# Side-chain replacements in a nanobody designed against a PemK/MazF toxin

The target was a PemK/MazF family toxin from a type II toxin-antitoxin system.

Target sequence: MKPYQRGDVVIIDVPIPASGHVQGGKRPWVIVQNNMGNQFSPTSIVVPLTTKMKRLEMPTHVAFVWENLEQSMVECEQVRVIDITEDWKYVCTLPPQIMSHIDTALRNAFFYGGGVTDGE

The binder was a nanobody (VHH), numbered sequentially along its chain and not by an antibody scheme.

Starting sequence: QLQLVESGGGLVQAGGSMRLSCAASGSIINLVLGWHRQAPGKQRELVAAILGSLIIYDDSVKGRFTISRDNTKNTVYLQMNSLKVEDTAVYYCARIIFGGGGNRYYWGQGTQVTVSS

The predicted pose of the binder on its target:
Amino acid sequence: MKPYQRGDVVIIDVPIPASGHVQGGKRPWVIVQNNMGNQFSPTSIVVPLTTKMKRLEMPTHVAFVWENLEQSMVECEQVRVIDITEDWKYVCTLPPQIMSHIDTALRNAFFYGGGVTDGE
Amino acid sequence: QLQLVESGGGLVQAGGSMRLSCAASGSIINLVLGWHRQAPGKQRELVAAILGSLIIYDDSVKGRFTISRDNTKNTVYLQMNSLKVEDTAVYYCARIIFGGGGNRYYWGQGTQVTVSS
Repeated sequence: MKPYQRGDVVIIDVPIPASGHVQGGKRPWVIVQNNMGNQFSPTSIVVPLTTKMKRLEMPTHVAFVWENLEQSMVECEQVRVIDITEDWKYVCTLPPQIMSHIDTALRNAFFYGGGVTDGE
Repeated sequence: QLQLVESGGGLVQAGGSMRLSCAASGSIINLVLGWHRQAPGKQRELVAAILGSLIIYDDSVKGRFTISRDNTKNTVYLQMNSLKVEDTAVYYCARIIFGGGGNRYYWGQGTQVTVSS
């Protein structure tokens, strides 16, 4: 099988962790691993995609519309490494312009954390 | 609780090189790890971080510093080249846990890096 590449949107079933508000279950994810890693690694680096447009002001969130996807938002503060399995399902590949915003949001997750104080 | 112990700091001339090590008491596979630094009178700031093959640098060190890890030794490294006086700080290794209200950290003890002109 051809390996997935950076920018691919794939359906992955990730176990829902007991800890708080981390995204899980069967849902779309964006691959953010570089293509050398995608070719040779048994794991991938992924960020979750959601149709819930909450906390749009967070510097780790990227909202967009693309191809046949509903309006979607990536939550880069939920980046994780997961094992690649045969039951992943390809959906589409995001364009470079959207991936550039995701790159900025990933940097923001590392430097500023996942949030802007929003009154809570 | 994962323990982190930094080593490798000391005095170095401007333009020189130094490598910091951060030994972990357990597996670092799949963890977000980073180096932060704190100069006198300043806030602790992220210098570099690593998650698998994903690597992020602060702009002030990009091209000069390299973060890496050895999963078999449970160790993270920071190779610092072309050091400048403004790189003088206490350097901390950290495990980073991302959160919606801000990141949570497990810190090492820190190691002093002093760059003389």

The site on the toxin comprised a helical stretch bearing R107, A109, F110 and F111, the strand residues I45 and V81, and loop residues including E77 and V79. The nanobody met it with all three complementarity-determining regions (CDRs) and part of its framework. Each design was made from, and compared with, the best one so far, called the working design. All structures and effects described here were predicted by a model, and none was tested experimentally.

## Y57W

The first design replaced Y57 of CDR2, whose backbone hydrogen-bonded to toxin R107, with tryptophan. The predicted effect was strongly negative, and the nanobody could not be placed reliably on the toxin. A backbone bond requires no particular side chain, so that contact did not explain the loss.

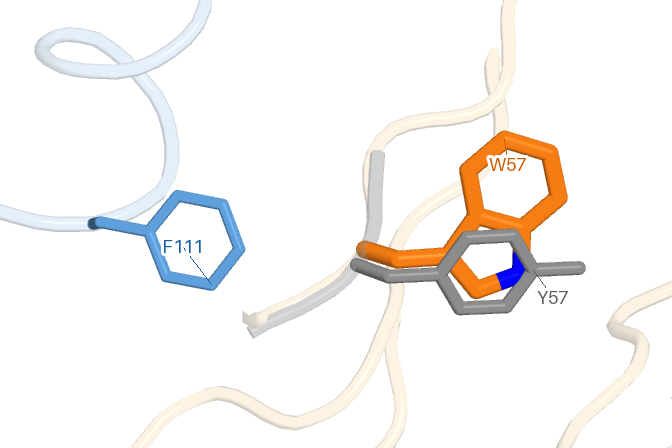
Y57W near toxin F111, with the old side chain in gray, the new one in orange and toxin residues in blue. In every panel, a dashed line is a polar contact in that particular model; the discussion ignores those that don't recur across predictions.

## G101E

Glutamate was introduced at G101, a CDR3 residue with no consistent toxin contact. This replacement was expected to enhance affinity, and it entered the working design. E101 grazed toxin R55 and G115, while binder N103 gained a hydrogen bond to the backbone of toxin F110. A negative charge near arginine may have helped, as may a less flexible loop.

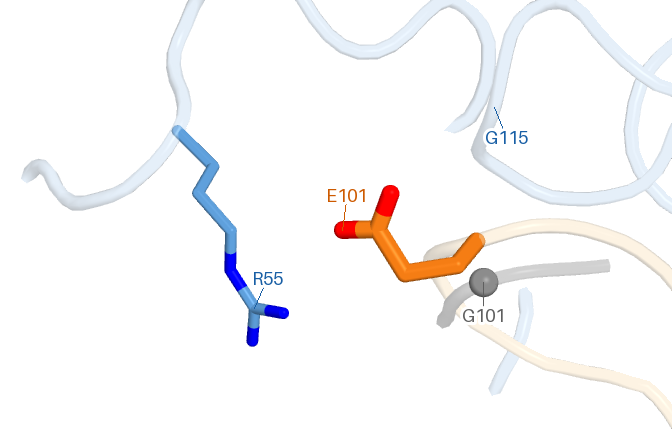
G101E with toxin R55 and G115.

## G52A

In CDR2, G52 made only glancing contact with toxin V81 and was changed to alanine. The predicted effect was positive, so alanine was carried forward alongside E101. Its methyl group rested against toxin I45, probably filling a small nonpolar space that glycine had left empty.

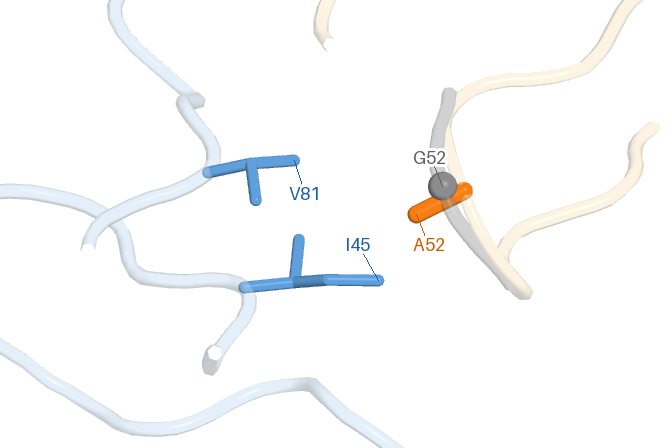
G52A with toxin I45 and V81.

## Y57W with A52 and E101 present

Tryptophan again replaced binder Y57, which still bonded through its backbone to toxin R107. The change was expected to reduce affinity and was not kept. W57 preserved that bond, but CDR3 shifted its contacts: G100 gained a backbone hydrogen bond with toxin G115, and N103 lost its bond to the backbone of toxin G113. The cost of the larger ring may therefore have been indirect.

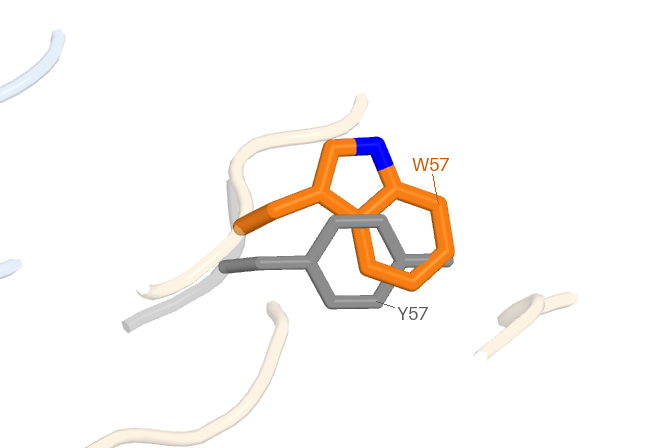
Y57W, with no toxin residue near enough to be drawn.

## V32I/I56M/F98L

This design exchanged three hydrophobic binder residues. V32 in CDR1 had lain against toxin F110, I56 in CDR2 against toxin R107, F110 and F111, and F98 in CDR3 against toxin E77, V79, A109 and F110. Together the replacements were expected to enhance affinity, and all three joined the working design.

I32 still met toxin F110, M56 added toxin L106 to the earlier partners, and L98 retained all but toxin V79. Binder G99 and N103 lost hydrogen bonds to the backbones of toxin G114 and G113, respectively. A better nonpolar fit around the helix may have outweighed these losses, although no single replacement could be credited.

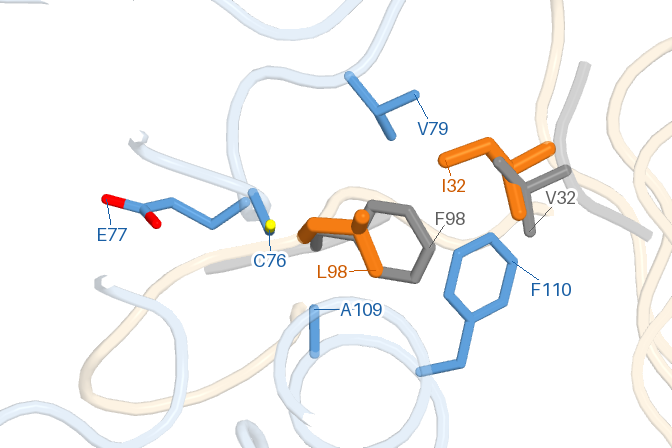
F98L and V32I with toxin C76, E77, V79, A109 and F110.

## A52V

Binder A52, in contact with toxin I45, was enlarged to valine. The predicted effect was neutral, and alanine stayed. V52 leaned on toxin V81 instead, apparently trading one hydrophobic contact for another of similar value.

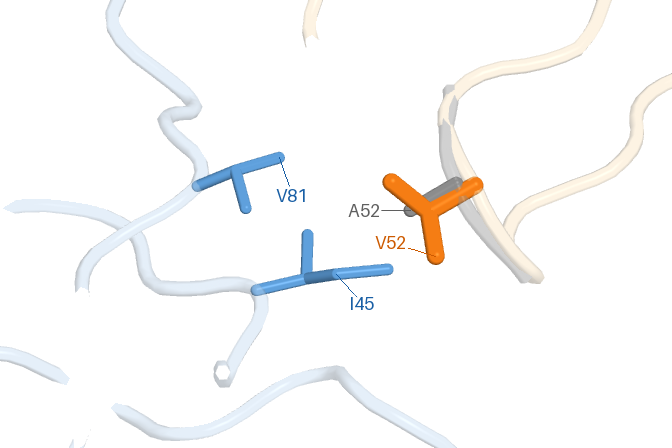
A52V with toxin I45 and V81.

## E101G

By this stage, binder E101 lay against toxin R55 and formed a salt bridge with it. Returning it to glycine was expected to leave affinity about the same, and the working design kept glutamate. G101 only brushed toxin V116. Despite the earlier benefit of glutamate, the salt bridge seemed dispensable in this background, perhaps because water competed for both charges.

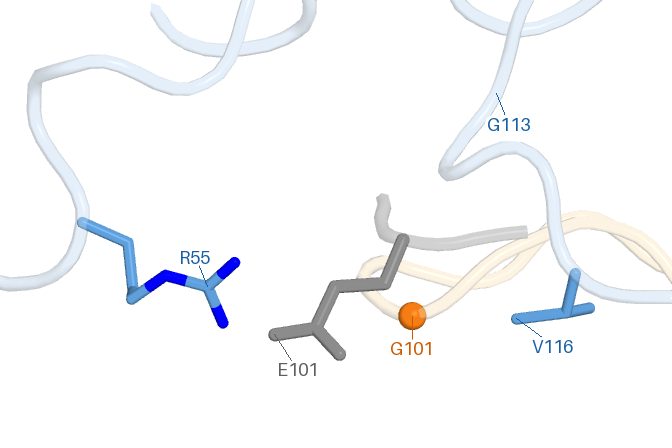
E101G with toxin R55, G113 and V116.

## E101Y

The same glutamate, paired with toxin R55, was next replaced by tyrosine. Predicted affinity hardly moved, and the replacement was not adopted. Y101 contacted toxin R55 and M58 and made a backbone-to-backbone hydrogen bond with toxin G113. Since three very different residues performed alike, this side chain probably contributed little on balance.

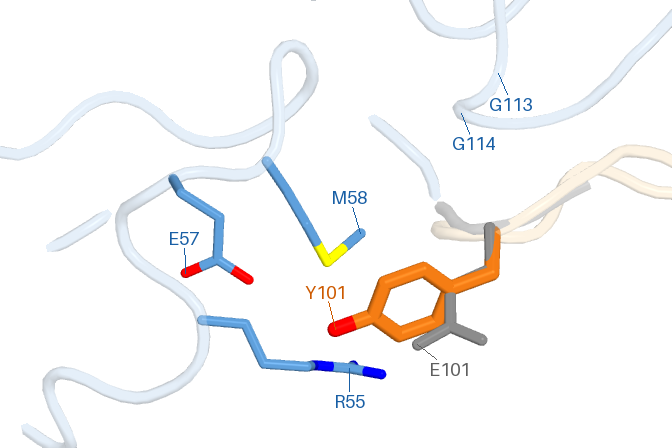
E101Y with toxin R55, E57, M58, G113 and G114.

## N30W/L51D/M56W

Tryptophans replaced binder N30, which touched toxin V81, and binder M56, which touched toxin L106, R107, F110 and F111. In the same design, aspartate replaced binder L51, a neighbor of toxin V79 and V81. The combination was expected to reduce affinity greatly, and it yielded no trustworthy bound structure. Either a charge beside the valines or crowding by the large rings could have been responsible, but their contributions could not be separated.

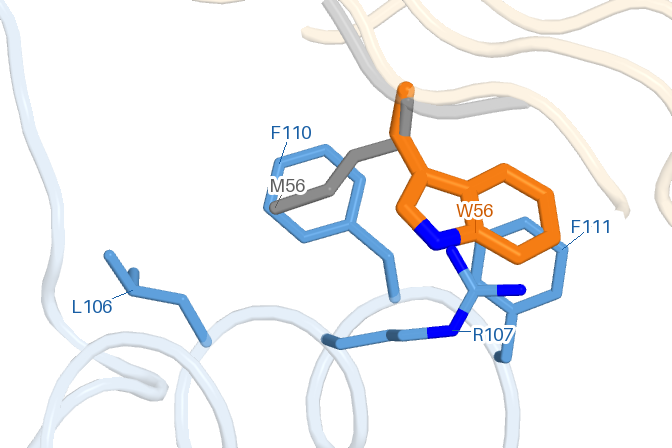
M56W, overlaid on the earlier design's pose, with toxin L106, R107, F110 and F111.

## M56D

Binder M56 alone was changed to aspartate, at its place among toxin L106, R107, F110 and F111. The predicted effect was large and negative, with the binding arrangement left uncertain. Although toxin R107 offered an opposite charge, a short carboxylate would probably have lost its surrounding water among the leucine and phenylalanines without replacing the packing of methionine.

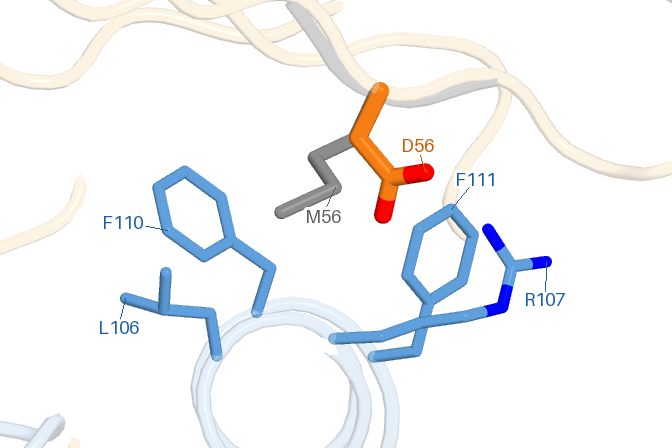
M56D, overlaid on the earlier design's pose, with toxin L106, R107, F110 and F111.

## L33M/S53T/M56R

Here arginine replaced binder M56 against the same helical patch. Methionine replaced L33 of CDR1, which had no stable toxin contact, and threonine replaced S53 of CDR2, which skimmed toxin Q33, N34 and I45. This design was expected to reduce affinity sharply, and no dependable complex emerged. A charge facing the hydrophobic patch was a plausible cause, as with aspartate, though arginine was not examined alone.

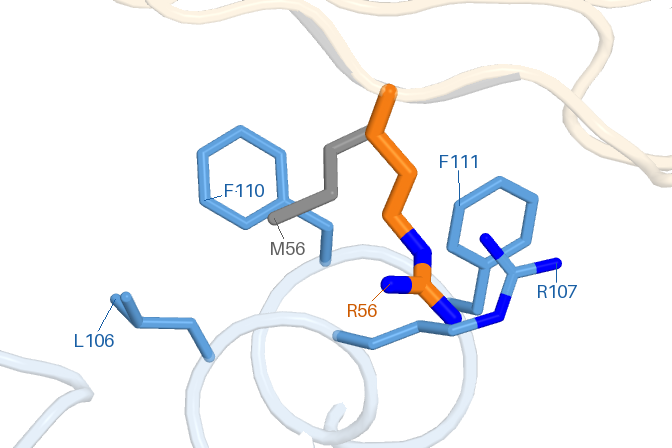
M56R, overlaid on the earlier design's pose, with toxin L106, R107, F110 and F111.

## G99R

G99 in CDR3, lightly touching toxin E77 and G113, became arginine. No appreciable change in affinity was expected, and glycine remained. R99 made only marginal contact with toxin E77, suggesting that the opposite charges were not positioned to form a useful pair.

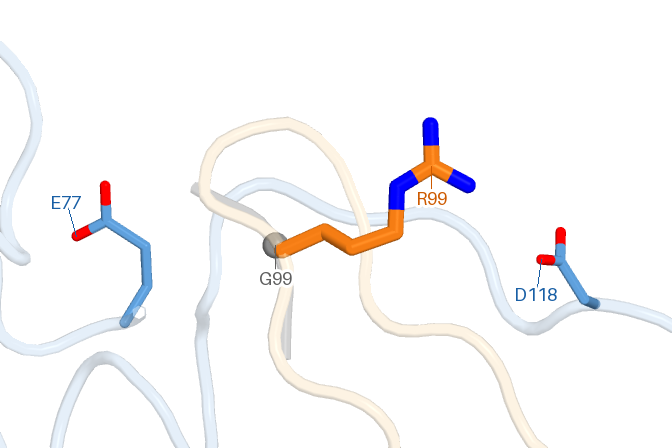
G99R with toxin E77 and D118.

## S53T

Threonine was now introduced on its own at binder S53, on the fringe of toxin Q33, N34 and I45. The predicted effect was negligible, so serine was retained. T53 kept the same faint contacts, which made it an unlikely sole cause of the loss with L33M/S53T/M56R.

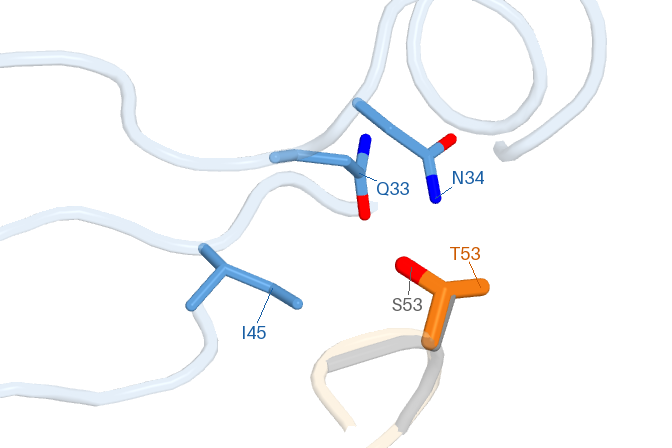
S53T with toxin Q33, N34 and I45.

## N30P/G99Y/Y105F

Three binder residues changed together: N30 beside toxin V81, G99 at the edge of toxin E77 and G113, and Y105, a CDR3 residue without a regular toxin partner. Affinity was expected to stay much the same, and none of the replacements was kept. P30 had no persistent contact, while Y99 and F105 just reached toxin E77 and D118, respectively. These positions seemed peripheral, although opposing effects could have canceled.

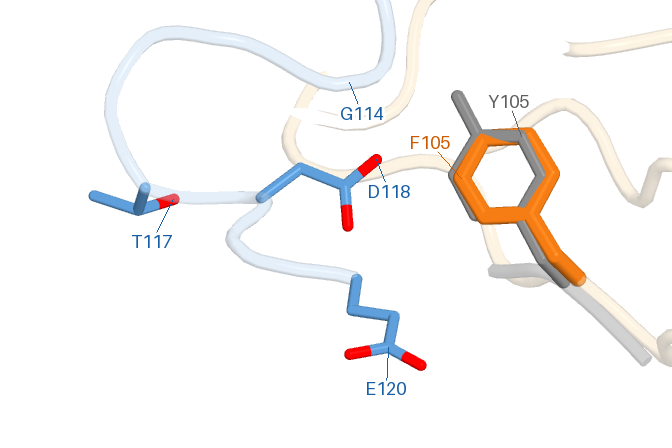
Y105F with toxin G114, T117, D118 and E120.

## A49G/M56F/Y105H

This design trimmed binder A49, which rested on toxin F110, to glycine. It also placed phenylalanine at binder M56, facing toxin L106, R107, F110 and F111, and histidine at the unengaged binder Y105. The net predicted effect was neutral, leaving the working design unchanged.

G49 scarcely reached toxin F110, F56 kept all the partners of methionine except toxin F111, and H105 found no steady partner. Binder L98 lost contact with toxin F110, whereas binder G99 regained its backbone bond with toxin G114. Position 56 thus appeared to accept an aromatic hydrophobe, at least in this combination.

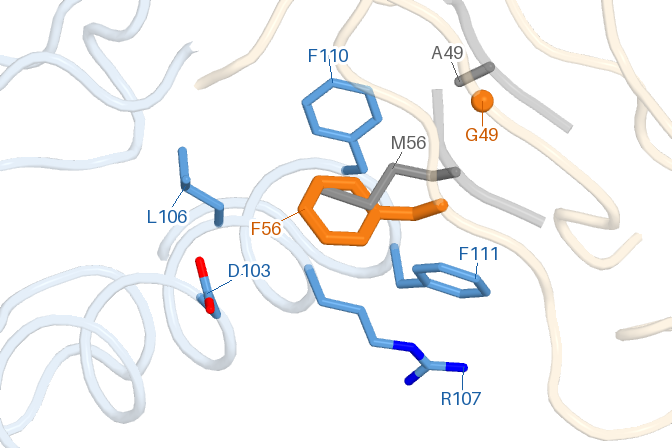
M56F and A49G with toxin D103, L106, R107, F110 and F111.

## A52G

Binder A52 was returned to glycine, removing the methyl group that met toxin I45. The predicted effect was negative, and alanine was kept. G52 had no lasting toxin contact. Together with the results for G52A and A52V, this suggested that the position benefited from a small nonpolar side chain able to reach the toxin strands.

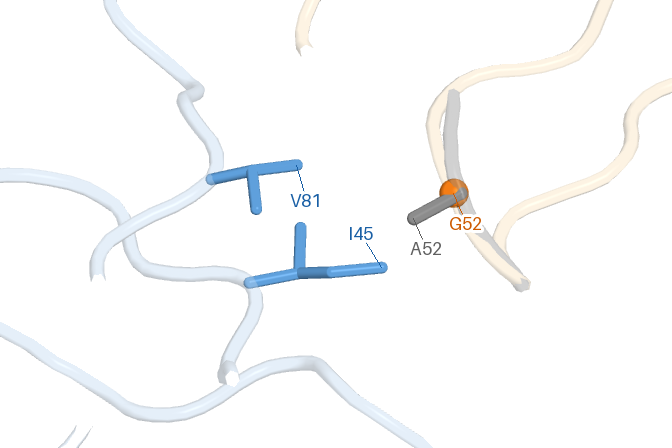
A52G with toxin I45 and V81.

## L98K

Lysine replaced binder L98, which lay against toxin E77, A109 and F110. This was expected to reduce affinity severely, and the complex could no longer be modeled with confidence. Despite the nearby glutamate, the position probably served mainly to cover the nonpolar toxin residues A109 and F110, a poor role for a charged amine.

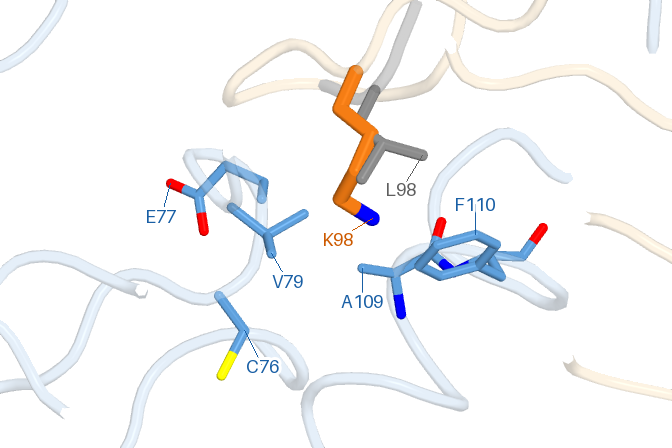
L98K, overlaid on the earlier design's pose, with toxin C76, E77, V79, A109 and F110.

## L51T

L51 of CDR2, which covered toxin V79 and V81, was changed to threonine. The predicted effect was strongly negative, and no reliable binding orientation was obtained. Shorter and more polar than leucine, threonine presumably covered the valines poorly. The loss in the design containing L51D was consistent with this interpretation.

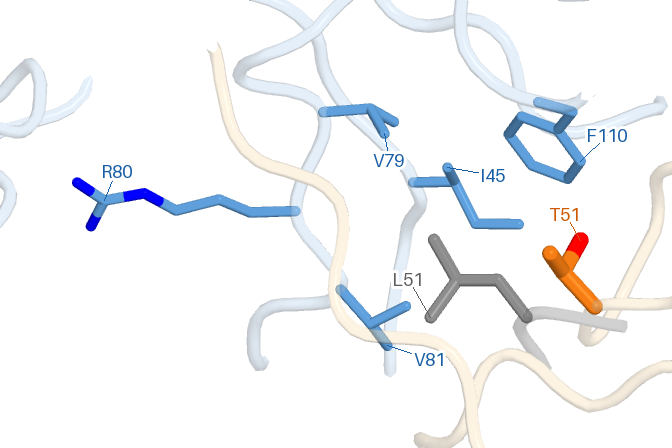
L51T with toxin I45, V79, R80, V81 and F110.

## V32I/G52A/I56M/F98L/G101E and the preferences of the site

The best design overall carried V32I/G52A/I56M/F98L/G101E. These replacements were expected to enhance affinity greatly over the starting design, and the interface was predicted with confidence.

Final sequence: QLQLVESGGGLVQAGGSMRLSCAASGSIINLILGWHRQAPGKQRELVAAILASLIMYDDSVKGRFTISRDNTKNTVYLQMNSLKVEDTAVYYCARIILGGEGNRYYWGQGTQVTVSS

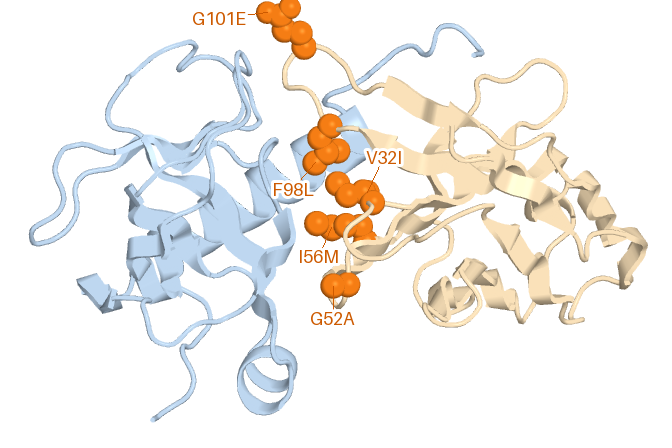
The whole final complex, with the toxin in pale blue, the nanobody in pale orange and side chains that differ from the start as orange spheres.

The predictions favored hydrophobic coverage of the toxin around F110 and the neighboring I45, V79 and V81. On the binder, this meant leucine at 51, a small nonpolar residue such as alanine or valine at 52, a sizable hydrophobe such as methionine at 56, and leucine at 98, accompanied by isoleucine at 32. Binder L46, L54 and D58 added packing, D59 formed a salt bridge with toxin R107, and G102 and N103 bonded to the toxin backbone, but none of these was varied.

Binder positions 53, 99 and, in the final background, 101 tolerated the replacements tried. The predictions argued against glycine at 52 and tryptophan at 57. They also weighed heavily against polar or charged side chains at 51, 56 and 98, even where the toxin presented an opposite charge nearby.